A nanobody against a Tsukamurella DUF5994 protein

A methionine on a loop beside a set of strands was the landmark of this site on the DUF5994 family protein from Tsukamurella. Serines, threonines and aliphatic side chains lined the strands, with acidic residues around them.

Target: MPTPRKSPEALRRLLERPHARPGRAVPGRVLLPRHRTRARMVDGVWWPRSRDLKAELPSVLPALGVRLQTLTLIQFCTADWTTRAAVLNRPESVPIELALMNTEGLISFSGPDVTVVYGLIAPDANLHQAEQLVARLLDVP

Starting nanobody: QVQLVESGGGLVQPGRSLRLSCAASGYTISKYDAAWYRQAPGKQRELVASIFSNGLKDYADSVKGRFTISRDNGKNTVYLQMNSLKPEDTAVYYCNVGNRRYWGQGTQVTVSS

The predicted pose of the binder on its target:
Amino acid sequence: MPTPRKSPEALRRLLERPHARPGRAVPGRVLLPRHRTRARMVDGVWWPRSRDLKAELPSVLPALGVRLQTLTLIQFCTADWTTRAAVLNRPESVPIELALMNTEGLISFSGPDVTVVYGLIAPDANLHQAEQLVARLLDVP
Amino acid sequence: QVQLVESGGGLVQPGRSLRLSCAASGYTISKYDAAWYRQAPGKQRELVASIFSNGLKDYADSVKGRFTISRDNGKNTVYLQMNSLKPEDTAVYYCNVGNRRYWGQGTQVTVSS
């Protein structure tokens, strides 16, 4: 059985990542579990740097690429994000439909055959709040 | 060809229960997301409950604690158990699979004294 990573250390490493270069996306603050648990399961936890989903989307795409080859739908709660578009268009990609879901603090990303659900840490959360949410959502001590 | 058949709607008194079923063919429900939407006359269709492929569930605030979405992989069927029904739950209920791609024909639920 693999030993799970401690969430405080993994989270600190995400916080220390360098800022993006101009015109290039930097992978966002996303923590993926080593294995799933029996508790309420999300596929990962995302700590975006702002509440602008359109602006933050490029930063989460690398983590999503592990599970999704084509992103076609994002479902989110309006309490979490300021974005109010029905569709996002990206160069050389199919349009991404935006739709609502009801649970705050969750976001789903779907392709034709796969859906990935992440828990959200609010952009302005402090480290203690982030550690508590990671522990709860990923069932990490 | 994907087909979804809803059943279980009807006329019931407030406080009673109904169980909606959505049987799928041509599509493996256990691998994908499913949801129930509802639409009252003159209103936009609204999400009632979702069950994601990983088993996570999402509910509208108006139905939390009263409605339960589930699925039976052996029967390739999604359910909506609706308890403590209220007149404001009156609507046509639609099964959805494939993240808004495939829809059933709808089943009427009417809650009236």

Structures and outcomes alike were computed, with each swap judged from a predicted interface rather than measured. Numbering runs sequentially along each chain, not by an antibody scheme. Each variant was compared with the parent sequence, the best design up to then.

The first swap, S53L, replaced a CDR2 serine that grazed target T115. It ranked worse. No reliable complex emerged, and so faint a contact explained little.

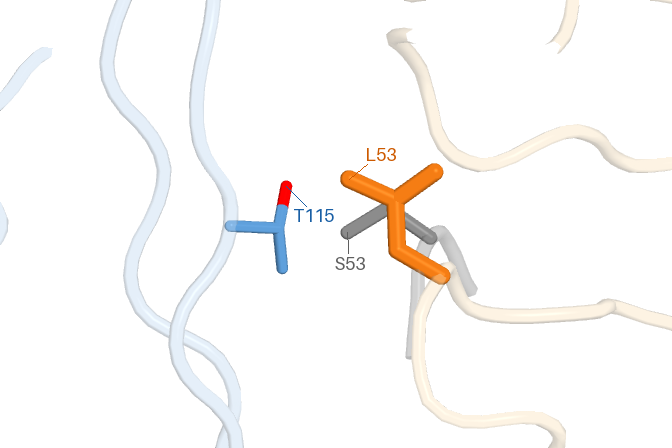
S53L overlaid on the parent's pose near target T115, with the old side chain gray, the new one orange and target residues blue. Only one of the repeated predictions is pictured each time, with dashes for its possible hydrogen bonds; a bond that most other predictions lack is treated as absent in the text.

Y32H and D58T came together. In CDR1, Y32 had packed against and hydrogen-bonded to target D113, while D58 in CDR2 lay on target M101 and N102 and bonded to the N102 backbone and T103. The variant underperformed in silico. Its placement was uncertain, and either swap could have been responsible.

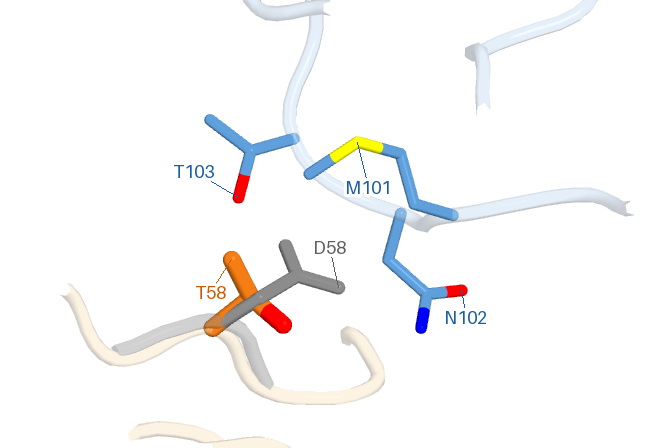
D58T overlaid on the parent's pose beside target M101, N102 and T103.

D58T was then paired with Y59D, at a tyrosine that brushed target N102 and T103. Predicted binding was reduced. The model could not settle on a pose; threonine may be a poor substitute for a carboxylate accepting backbone hydrogen bonds, though it was never tested alone.

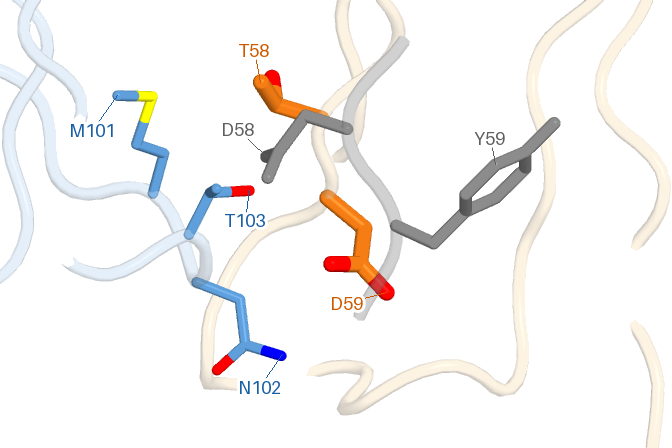
D58T and Y59D beside target M101, N102 and T103.

In CDR3, R100K and R101S changed an arginine salt-bridged to target E97 and another that skimmed target P112. The pair ranked worse and was not docked reliably. Lysine kept the charge, but charge alone did not preserve the interface in this combination.

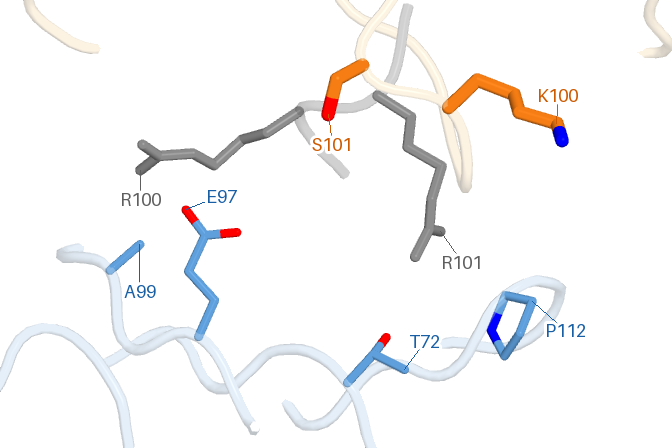
R100K and R101S overlaid on the parent's pose near target T72, E97, A99 and P112.

K31D and Y59F altered peripheral residues, K31 lightly touching target D113 and Y59 the target's N102 and T103. They were predicted to weaken binding. With no dependable pose, repulsion between the new aspartate and D113 remained a guess.

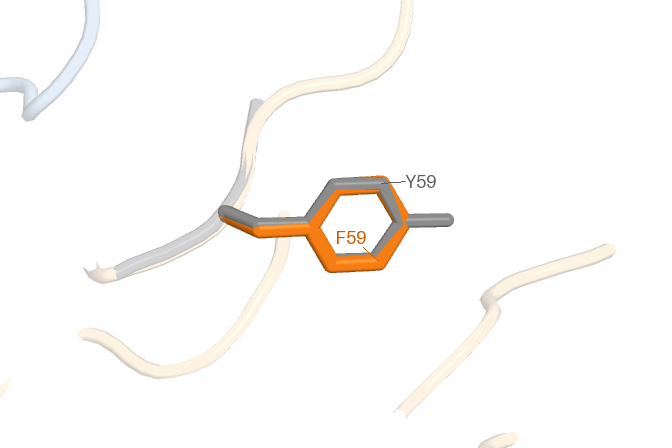
Y59F overlaid on the parent's pose, with no target residue close enough to draw.

R101M replaced only the arginine skimming target P112. It underperformed in silico. The complex became uncertain, which that marginal contact did not explain.

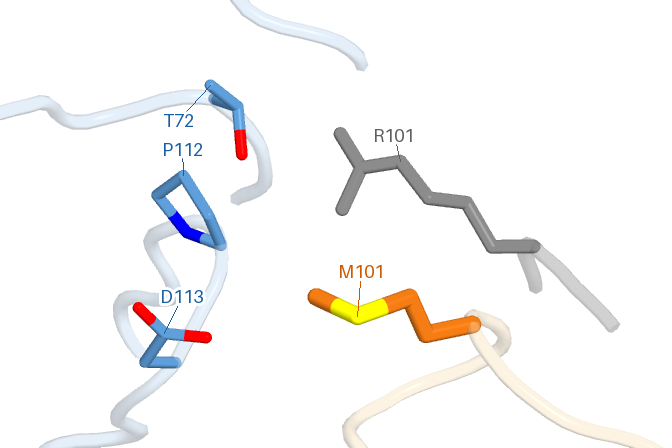
R101M near target T72, P112 and D113.

D33K reversed the charge of a CDR1 residue that packed on and hydrogen-bonded to target T115, while Y59G removed the ring near target N102 and T103. Predicted binding was essentially unchanged, and the parent sequence stayed. K33 still lay against T115 but bonded to target Q75, and framework L47 gained contact with target M101. Neither the acid nor the ring seemed indispensable.

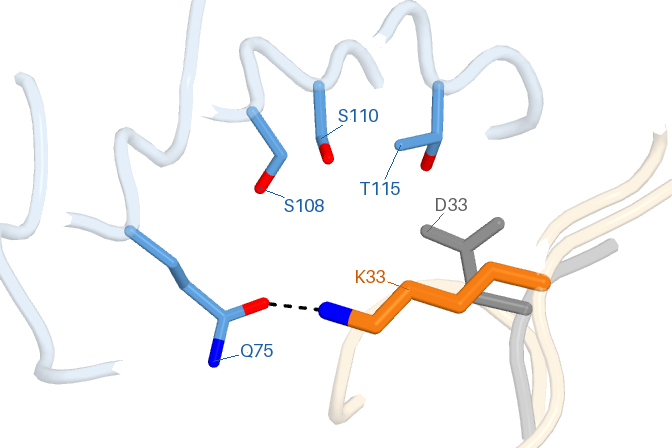
D33K among target Q75, S108, S110 and T115.

D33Q came with F52Q, at a CDR2 phenylalanine resting on target M101, S108, T115 and V117. This variant ranked worse. It had no convincing pose, plausibly because a polar amide covered that partly hydrophobic patch poorly, although D33Q may have contributed.

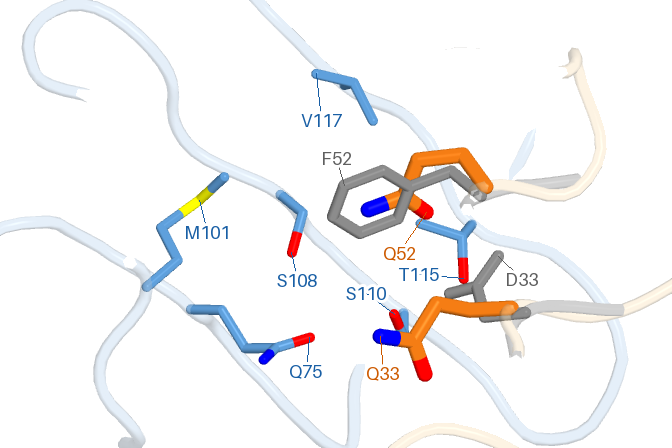
F52Q and D33Q overlaid on the parent's pose by target Q75, M101, S108, S110, T115 and V117.

F52L and Y59L put leucines in place of the ring on that patch and the ring near target N102. Predicted binding fell. The docking was unresolved, hinting that position 52 needed a broad, flat face as well as hydrophobicity, though the swaps were not separated.

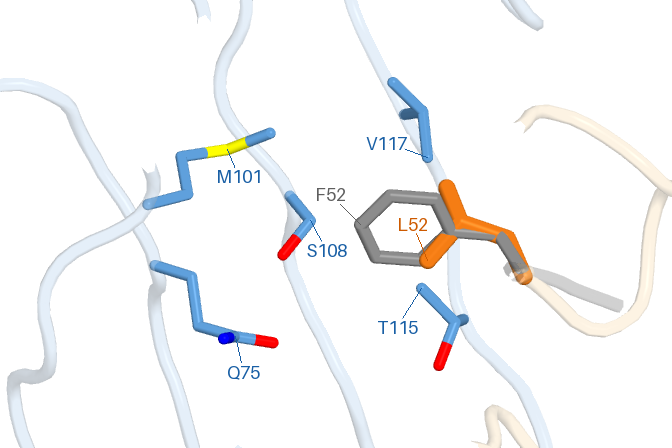
F52L overlaid on the parent's pose by target Q75, M101, S108, T115 and V117.

Y32D and F52H replaced the tyrosine bonded to target D113 and the phenylalanine against target M101. The combination underperformed in silico. No trustworthy complex formed, and either an acid beside D113 or a smaller, more polar ring could have been the cause.

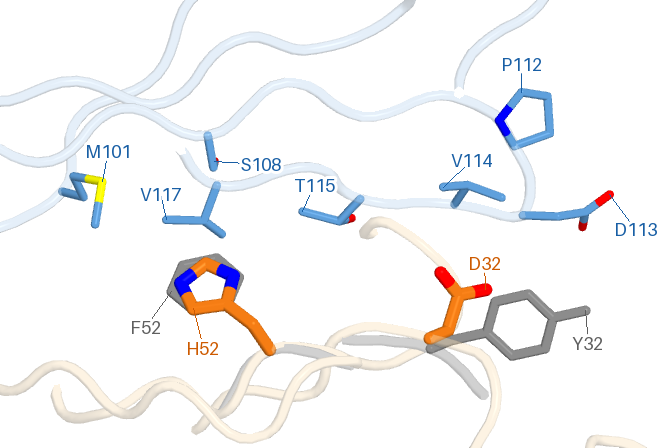
F52H and Y32D overlaid on the parent's pose by target M101, S108, P112, D113, V114, T115 and V117.

L56W enlarged a CDR2 leucine that lay against target V117. It was predicted to weaken binding. The nanobody's position became doubtful, perhaps because the indole was too bulky there.

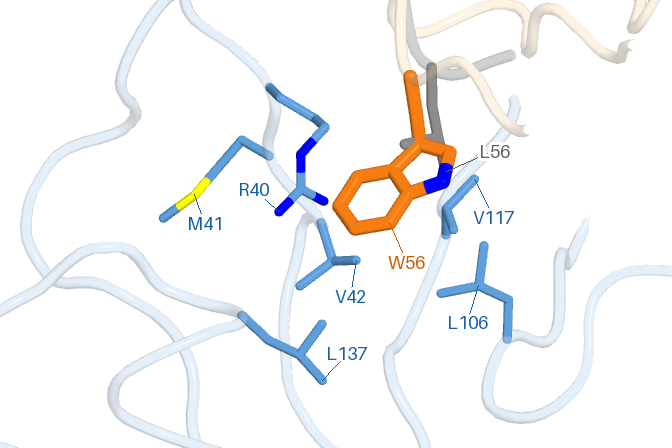
L56W near target R40, M41, V42, L106, V117 and L137.

F52Y added just a hydroxyl to the ring covering target M101, S108, T115 and V117. The variant ranked worse. It lacked a credible pose, suggesting that the patch had little room for extra size or polarity.

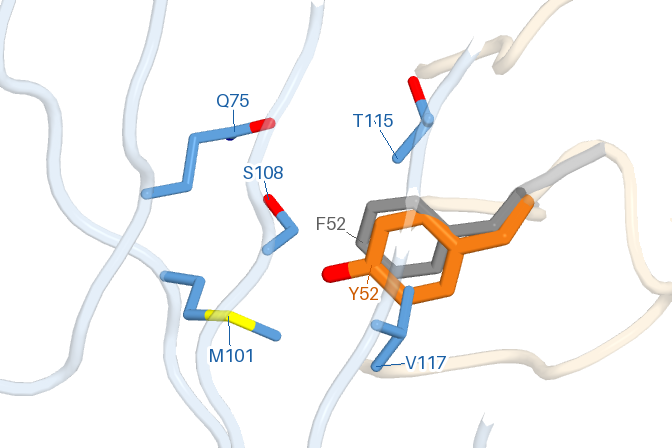
F52Y overlaid on the parent's pose by target Q75, M101, S108, T115 and V117.

Y32K and D33N changed the CDR1 neighbours that bonded to target D113 and T115, respectively. Predicted binding improved greatly, and this became the parent sequence. K32 only grazed D113, while N33 kept the aspartate's contacts with T115. Binder S53 now bonded to the T115 backbone, and binder N54 made a backbone hydrogen bond with target R40, although binder K57 came close to that like charge. A more positive CDR1 may have suited the nearby D113, but the credit could not be divided.

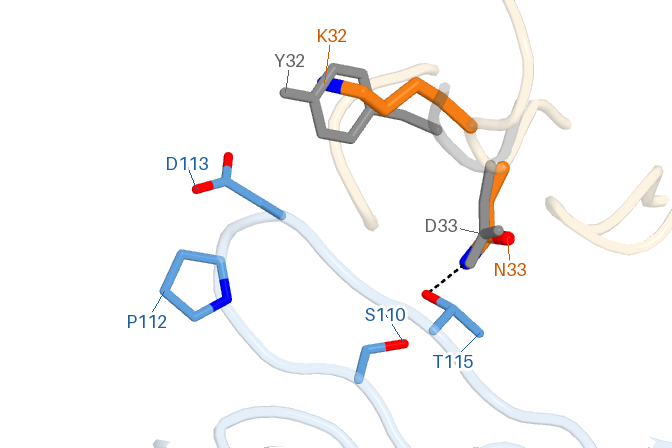
D33N and Y32K near target S110, P112, D113 and T115.

S53L was tried on this background, where the serine bonded to the backbone of target T115. It ranked far worse. Leucine hardly reached T115, so the hydrogen bond was apparently lost without compensation.

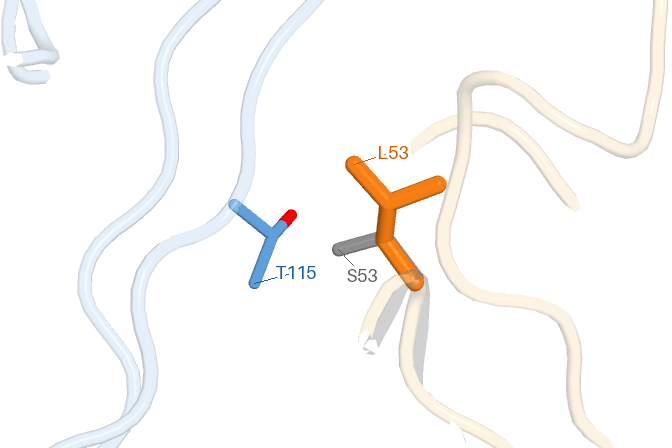
S53L beside target T115.

D58E lengthened the acid holding the target's M101–T103 loop, and R100K replaced the arginine that now packed on target L73, E97 and A99 and paired with E97. Predicted binding dropped sharply. Both charges were conserved, yet no firm pose remained, suggesting that shape mattered at one or both positions.

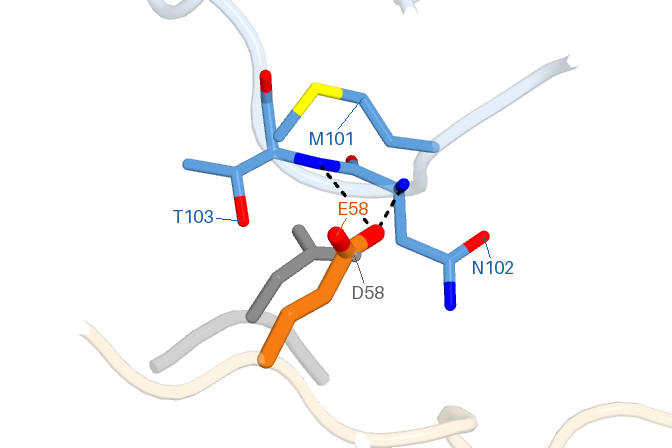
D58E beside target M101, N102 and T103.

S53L, again removing the bond to target T115, was combined with R101G, at an arginine with no persistent target contact. The pair outperformed the parent sequence in silico and replaced it. L53 packed on target D113 and V114. In CDR1, K31 met target D113, K32 bonded to the target's P112 backbone, and N33 added a bond to target Q75 while no longer packing on T115. Binder F52 left target V117, and the N54 backbone bond to target R40 disappeared. Since S53L alone had ranked far worse, R101G made the difference on that background. G101 made no lasting contact itself, so it perhaps let the loops reseat.

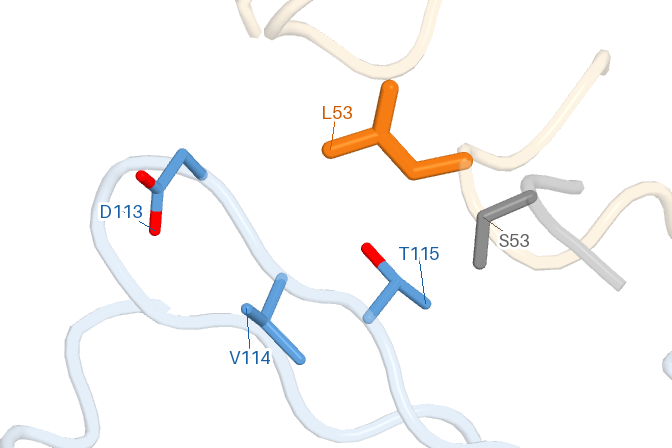
S53L beside target D113, V114 and T115.

N33D restored the original acid where asparagine now hydrogen-bonded to target Q75, S110 and T115. It was predicted to weaken binding greatly. The pose became unreliable, probably because aspartate cannot donate hydrogen bonds as the amide does and brings a charge into a neutral polar cluster.

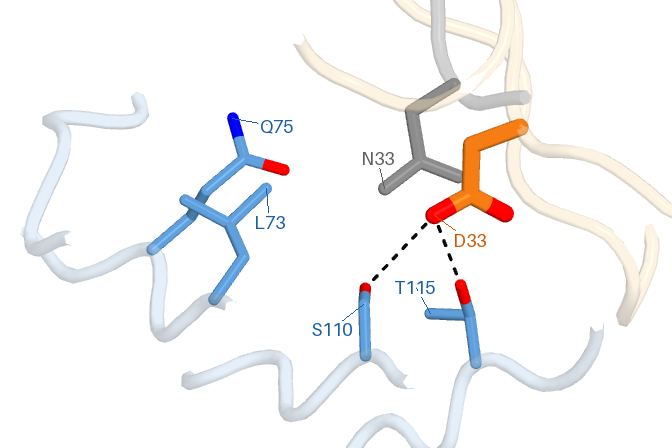
N33D near target L73, Q75, S110 and T115.

G98Y put a ring on a CDR3 glycine that had no consistent target contact. It ranked better and was kept. Y98 packed on target L73, Q75 and A99, and binder N99 gained hydrogen bonds to target T72, while binder K31 lost its packing on D113. The tyrosine probably covered strand surface that glycine had left bare.

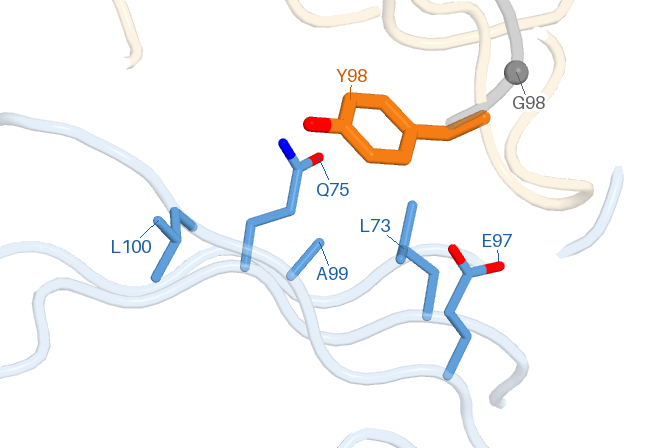
G98Y near target L73, Q75, E97, A99 and L100.

That variant was the best overall. Carrying Y32K, D33N, S53L, G98Y and R101G, it ranked far better than the start and had a confidently predicted interface.

Final nanobody: QVQLVESGGGLVQPGRSLRLSCAASGYTISKKNAAWYRQAPGKQRELVASIFLNGLKDYADSVKGRFTISRDNGKNTVYLQMNSLKPEDTAVYYCNVYNRGYWGQGTQVTVSS

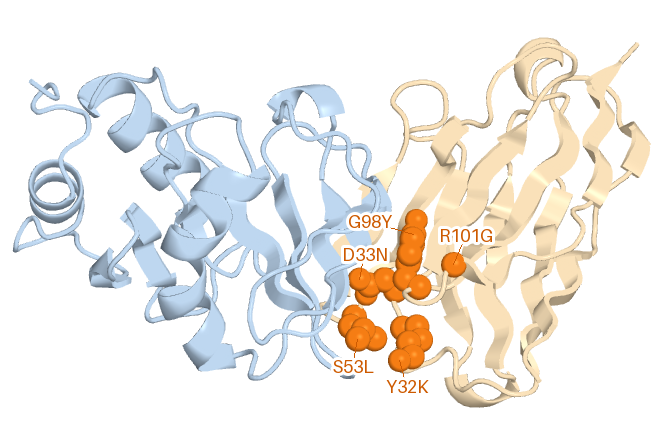
The final complex, with the target pale blue, the binder pale orange and side chains that differ from the start as orange spheres.

For this target, the predictions favored phenylalanine at binder position 52, over target Q75, M101, S108 and T115, and a neutral amide at 33, bonding to Q75, S110 and T115. They favored tyrosine at 98 against target L73, Q75 and A99, and leucine at 56 against target M41 and V117. The best model also retained binder D58 and L47 against the target's M101 loop, N54 bonded to target D43, and N99 bonded to target T72. Leucine at 53, on target D113 and V114, helped only alongside glycine at 101. The predictions disfavored an acid at 33 in the later interface, tryptophan at 56 and every replacement tried at 52. Swaps of binder D58 or R100 also always ranked worse, though none was tested alone.